The target was gp17, a tail completion protein from an unclassified Massilia. Its binding site was a largely helical surface, where small alanines lay among larger nonpolar side chains and several polar ones. The binder was a nanobody of 124 residues, and numbering here is sequential along each chain rather than by an antibody scheme.

Target sequence: MSVHVSVQAAVGALASGRVFPLVADEDTVVPYVVFQVVGGDPMSFISGDRPGKQERRVQFSVWAKTTLEAHAIAAQIETALCATAELQTEVLTIAVDAFDEVTKYRGARQDFYLFC

Starting nanobody: DVQLVESGGGLVQPGGSLRLSCAYSGSVDGIYTVDWYRQAPGKERELVAGIILLDEDEADSTNYADSVKGRFTISRDSAKNTVYLQMNSLKPEDTAVYYCNAVVFVGDDYDNYWGQGTQVTVSS

Every structure and binding effect described here was computed, and is a plausible estimate rather than a measurement.

At the start, the nanobody's three binding loops, CDR1, CDR2 and CDR3, lay along the target helix that carries L68, A72, Q76 and T79. The framework also took part: binder Y37 and E44 formed hydrogen bonds to the target backbone, while binder L47 and N63 rested against target L14.

Round 1 combined N101D and F105L in CDR3. Binder N101 had only grazed target T79, whereas F105 had lain against target H71 and A75. Assuming the binder acquired both edits, the complex was predicted to be far less stable, and they were dropped. The variant could not be placed reliably on the target. A new charge near the interface or the loss of the aromatic ring could have been responsible, but the pair did not separate these possibilities.

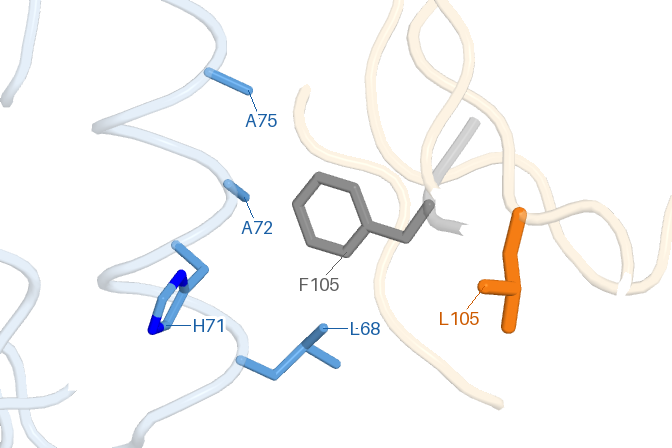
F105L beside target L68, H71, A72 and A75, with the old side chain in gray, the new one in orange and target residues in blue. The close-ups each come from a single predicted structure, whose polar contacts are dashed; a bond that most other predictions lack is treated as absent in the text.

Round 2 made the edit Y110F in CDR3. The tyrosine had touched target A75 and E78 and formed a hydrogen bond with the latter. As a result of the edit, much predicted affinity was lost, and the starting design stayed. No dependable binding geometry emerged. Since phenylalanine lacks only the hydroxyl of tyrosine, that group probably mattered in this design.

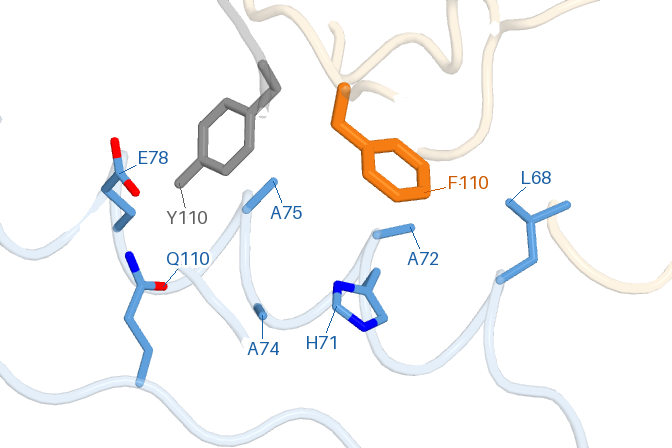
Y110F with target residues including H71, A75 and E78.

Round 3 paired Y110I with N112Q. Alongside the tyrosine's contacts with target A75 and E78, binder N112 had leaned on target T79 and hydrogen-bonded to it. The pair was expected to weaken the complex greatly and was discarded. Its contacts remained uncertain. Isoleucine lacks both ring and hydroxyl, and glutamine holds its amide farther out than asparagine, so either edit might have disturbed the fit.

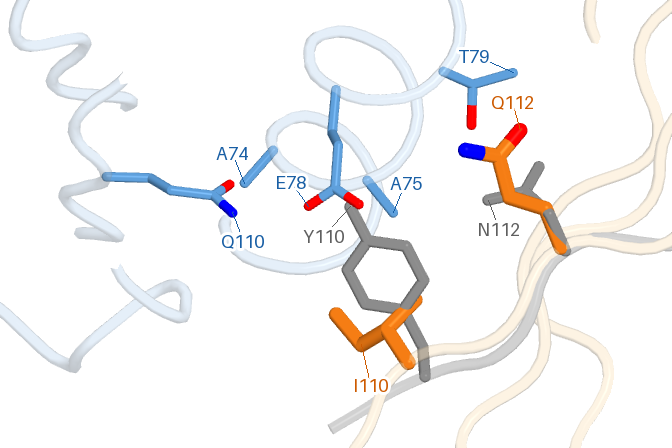
Y110I and N112Q near target A75, E78 and T79.

Round 4 introduced E58Y in CDR2 and F105D in CDR3. Binder E58 had made no lasting contact, while F105 had covered target H71 and A75. For predicted binding, the combination was very harmful, and it was not kept. The binder's position was unresolved. Placing a carboxylate against a partly nonpolar patch was a plausible cost, although a contribution from E58Y could not be excluded.

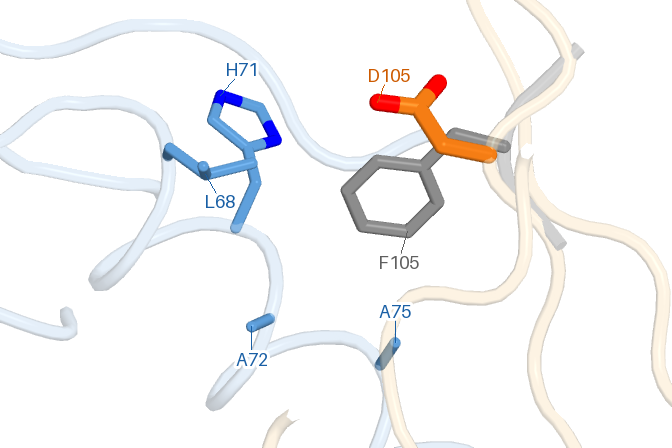
F105D beside target L68, H71, A72 and A75.

Round 5 tried Y110N, again replacing the ring that met target A75 and E78. With this edit, the modelled complex was much less stable, so tyrosine remained. There was no trustworthy arrangement to inspect. Neither a small polar amide nor the bare ring of round 2 had substituted for tyrosine, suggesting that the starting design relied on its reach and polar tip together.

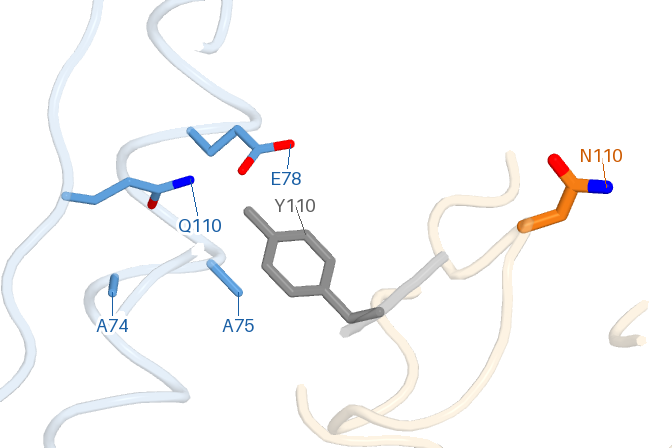
Y110N near target A74, A75 and E78.

Round 6 turned to CDR1 with Y32L, where the tyrosine had rested on target L68. As a result, predicted affinity was gained, and the variant became the best design so far. Leucine reached both target L68 and A72, and binder D35 settled against target Q76. A compact aliphatic side chain probably suited this nonpolar patch better. Meanwhile, binder I52 left target A72, and binder Y110 lost its contact and hydrogen bond with target E78, so that bond was apparently dispensable in this setting.

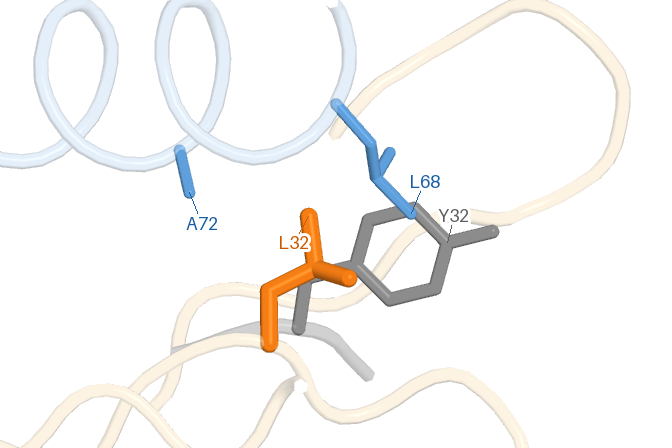
Y32L beside target L68 and A72.

Round 7 made the neighboring edit T33H on the design carrying L32. The threonine had sat against target Q76. Histidine was expected to weaken the complex severely and was rejected. No convincing placement was found, perhaps because the imidazole ring needed more room than was available so close to the helix.

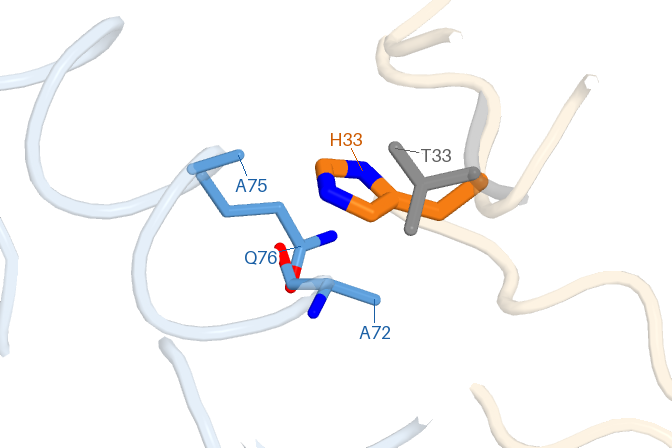
T33H near target A72, A75 and Q76.

Round 8 lengthened a CDR3 side chain with V103I. The valine had touched target A75. For modelled binding, the edit was beneficial, and it joined Y32L in the best design so far. Isoleucine kept the old contact and extended to target Q76. Binder I52 also regained target A72, and binder F105 reached target L68. The extra carbon probably filled spare space while preserving the branched, nonpolar character of the position.

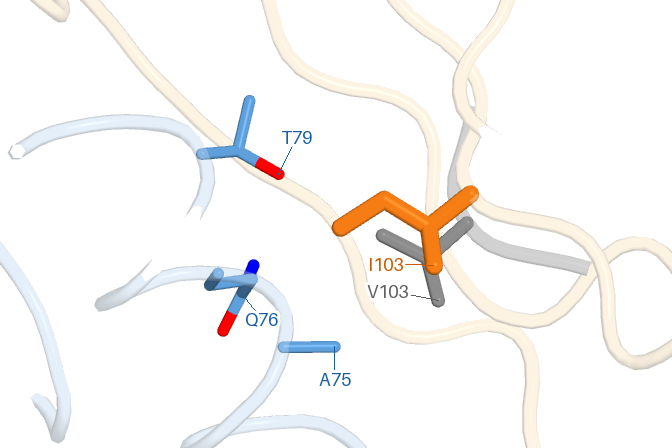
V103I beside target A75, Q76 and T79.

Round 9 tested E58D, shortening a CDR2 residue that had no regular partner on the target. Assuming the binder took this edit, the complex was predicted to be about as stable as before, and E58 was retained. Aspartate likewise stayed clear of the target. Keeping the same charge away from the interface presumably left little to change.

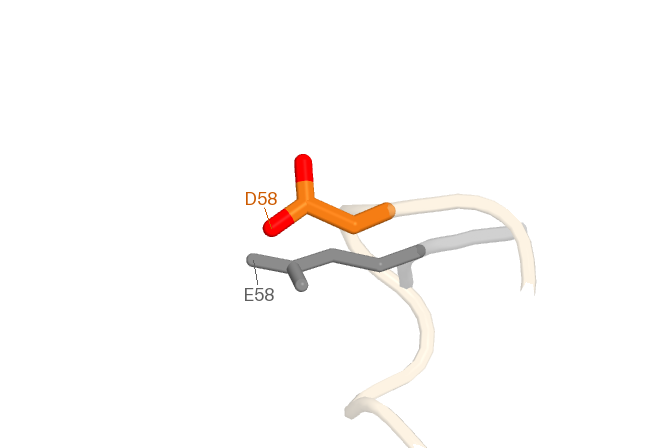
E58D, with no target residue close enough to be drawn.

Round 10 trimmed the binder threonine lying against target Q76 with T33A. Predicted affinity was neither clearly gained nor lost as a result, and the edit was not adopted. Alanine still touched target Q76, although binder F105 slipped away from target L68. A methyl group seemed sufficient here, implying that the threonine hydroxyl contributed little.

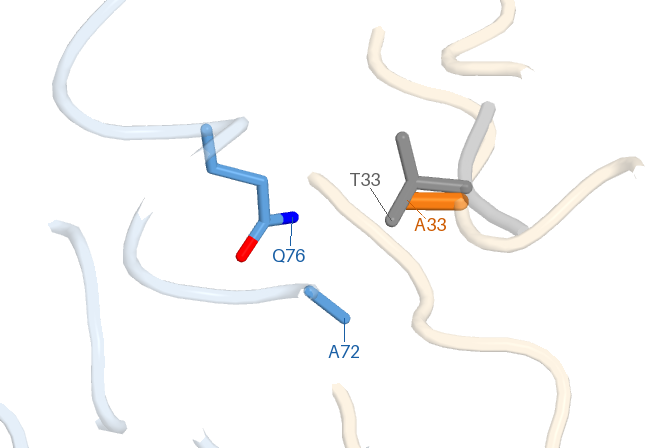
T33A beside target A72 and Q76.

Round 11 introduced N112P, replacing the asparagine that touched and hydrogen-bonded to target T79. The edit was expected to leave the strength of the complex essentially unchanged, and it was set aside. Proline only brushed target T79. Elsewhere, binder L54 met target E69 and the backbone of binder T62 formed a hydrogen bond with target S16, while binder I52 and W114 lost target A72 and A83, respectively. These gains and losses may have cancelled.

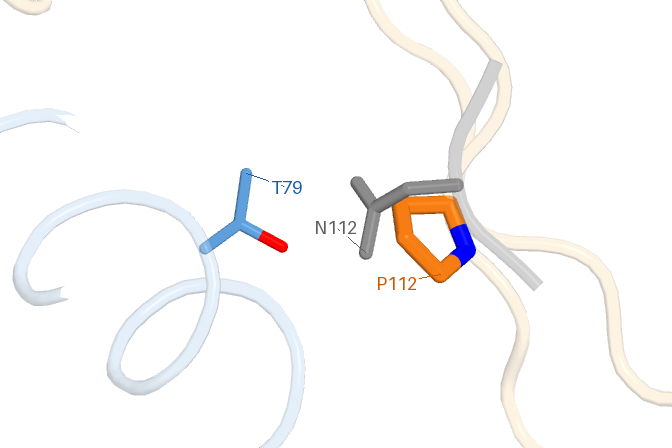
N112P beside target T79.

Round 12 enlarged a CDR3 ring with F105W. The phenylalanine had by then been lying on target L68 and H71. For computed binding, the edit was inconsequential, and the best design so far stood. Tryptophan made no persistent contact with the target. That this cost so little suggested that aromatic packing at this position was not a major support of the interface.

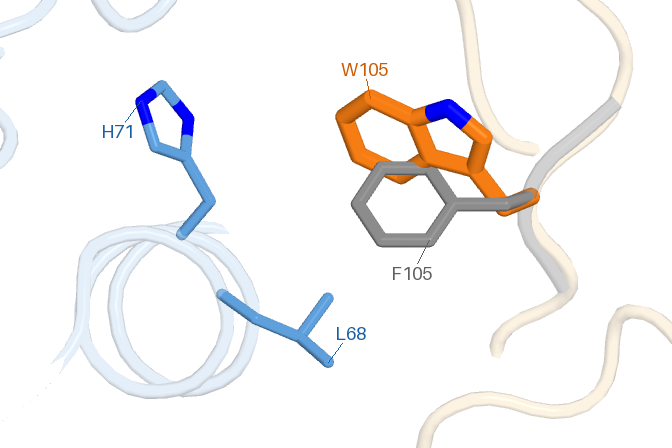
F105W with target L68 and H71.

Round 13 combined L32E and D35N in CDR1. Binder L32 had contacted target L68 and A72, and binder D35 had lain against target Q76 and hydrogen-bonded to it. With both edits, the complex was predicted to be far less stable, and neither was kept. The new contacts could not be assigned with confidence. Glutamate may have been costly on a nonpolar patch, or asparagine may have been a poorer partner for the target's glutamine.

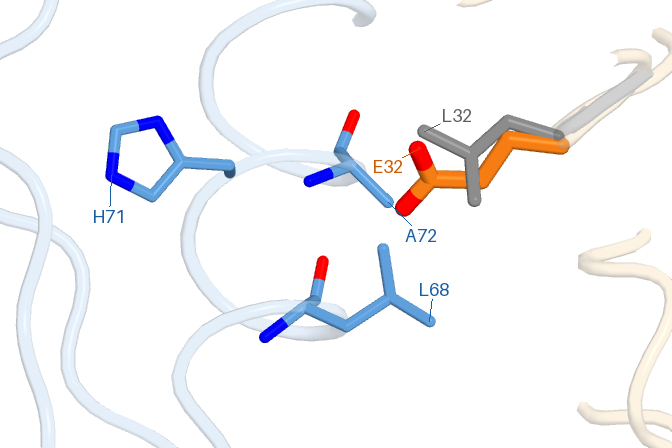
L32E near target L68, H71 and A72.

Round 14 made the edit I52T in CDR2, where isoleucine had spanned target A72, I73 and Q76. As a result, predicted affinity was lost, and isoleucine stayed. Threonine held none of those contacts steadily, although binder N63 gained a hydrogen bond to the backbone of target S16. The shorter, more polar side chain probably gave up nonpolar packing that the new bond could not replace.

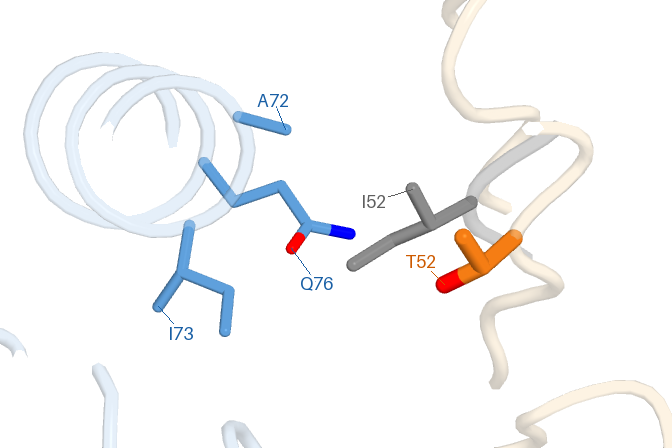
I52T with target A72, I73 and Q76.

Round 15 tried D35L, exchanging the aspartate that touched and hydrogen-bonded to target Q76 for a nonpolar residue of similar shape. The edit was expected to weaken the complex greatly and was dropped. Leucine still touched target Q76, which now formed a hydrogen bond with binder T33 instead. Binder Y37 lost both its packing and its backbone hydrogen bond at target A80, and binder E44 lost target T84. The aspartate therefore seemed to satisfy the glutamine's amide while helping to seat the framework.

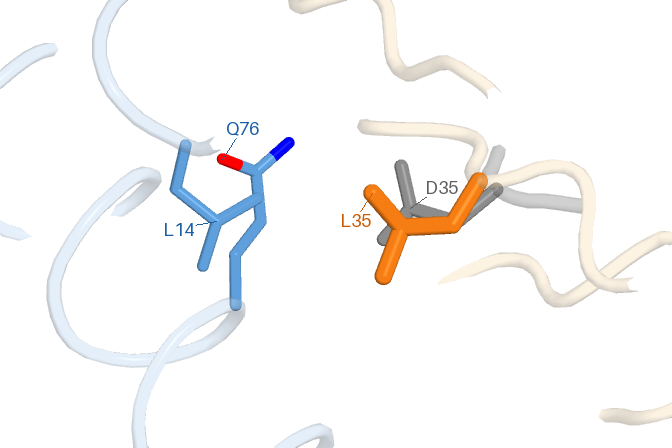
D35L beside target L14 and Q76.

Round 16 brought together F105L and N112P. Binder F105 had rested on target L68 and H71, and N112 had held target T79 through packing and a hydrogen bond. For predicted binding, the pair was beneficial, and both edits entered the best design so far. Yet L105 only skimmed target L68, as P112 did target T79. Binder L54 now lay against target L68 and E69, and the backbone of binder T62 bonded to target S16. Binder I52, I103 and Y110 lost their contacts with target A72, Q76 and A75, respectively.

The gain may thus have come from a shift in how the binder sat. N112P alone had been neutral on the same design, so F105L made the difference when proline was present, but it was never tested alone. The result also cast suspicion on N101D in round 1, though the surrounding sequence differed.

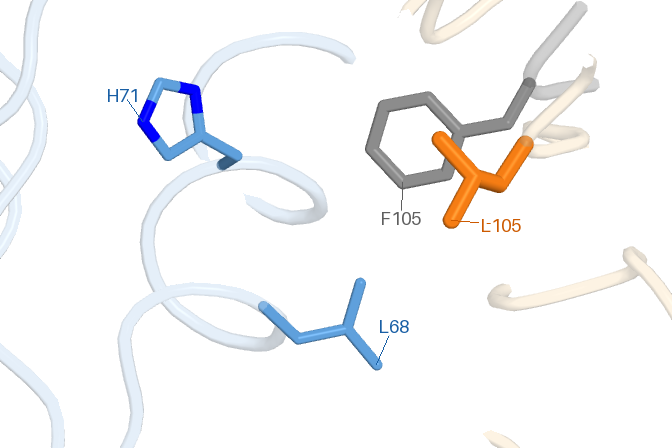
F105L beside target L68 and H71.

Round 17 repeated T33A on the updated design, in which the threonine still touched target Q76. Assuming the binder acquired alanine, the modelled complex was about as stable as before, and T33 remained. Alanine kept the contact, while binder I103 regained target Q76 and binder I52 lost target I73. As before, a small side chain appeared to be enough.

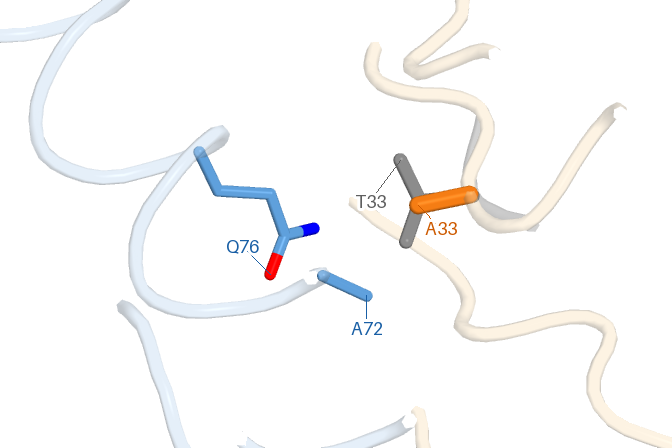
T33A with target A72 and Q76.

Round 18 placed a large ring at the same position with T33W, replacing the threonine next to target Q76. As a result, predicted affinity fell sharply, and the edit was discarded. The variant had no well-defined position on the target. With alanine and threonine tolerated but histidine and tryptophan strongly disfavored, limited space was the simplest explanation.

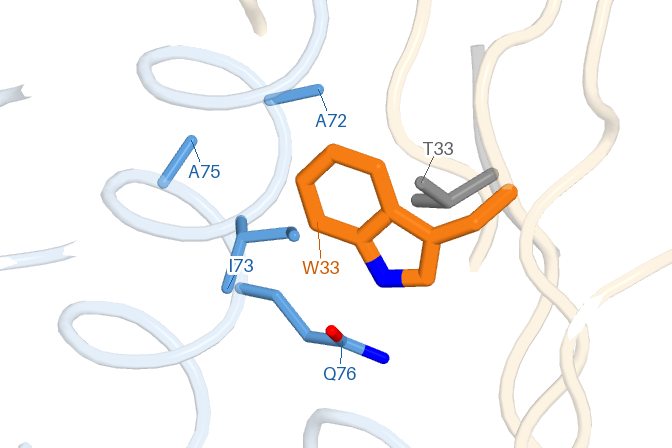
T33W near target A72, I73, A75 and Q76.

The best design overall came from round 16 and carried Y32L, V103I, F105L and N112P. It was predicted to bind far better than the starting nanobody, and its interface was modelled with confidence.

Final nanobody: DVQLVESGGGLVQPGGSLRLSCAYSGSVDGILTVDWYRQAPGKERELVAGIILLDEDEADSTNYADSVKGRFTISRDSAKNTVYLQMNSLKPEDTAVYYCNAIVLVGDDYDPYWGQGTQVTVSS

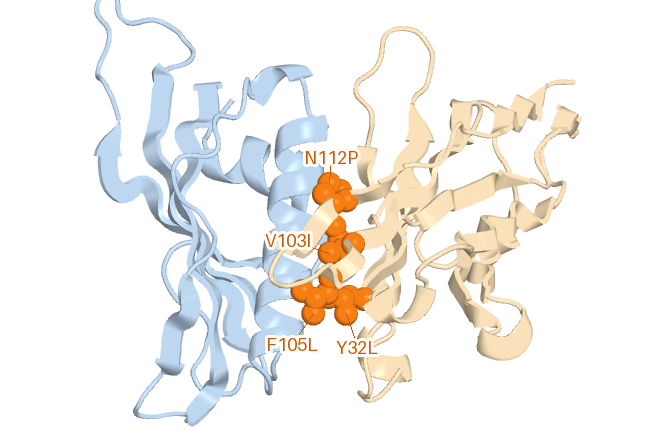
The whole final complex, with the target in pale blue, the binder in pale orange and the side chains that differ from the start as orange spheres.

Taken together, the predictions favored aliphatic side chains along the target helix, around a polar contact with target Q76. The binder did best with leucine at 32 against target L68 and A72, isoleucine at 52 against target I73, isoleucine at 103 against target A75, and aspartate at 35 as the partner of target Q76. Binder position 33 needed to stay small. Tyrosine was preferred at binder position 110, although it was challenged only in the starting design and ended up against target L68 and H71. Leucine at 105 and proline at 112 were favored as a pair, apparently through their effect on contacts elsewhere, such as those of binder L54 and T62. The binder's framework residues Y37, E44, L47, N63 and W114 completed the interface, but no alternatives to them were tried.

The predictions argued against bulky rings at binder position 33, a nonpolar replacement at 35 and a shorter polar residue at 52. Acidic residues at 32, 101 and 105 also accompanied large predicted losses, but each arrived with a second edit, so the case for avoiding them was less certain.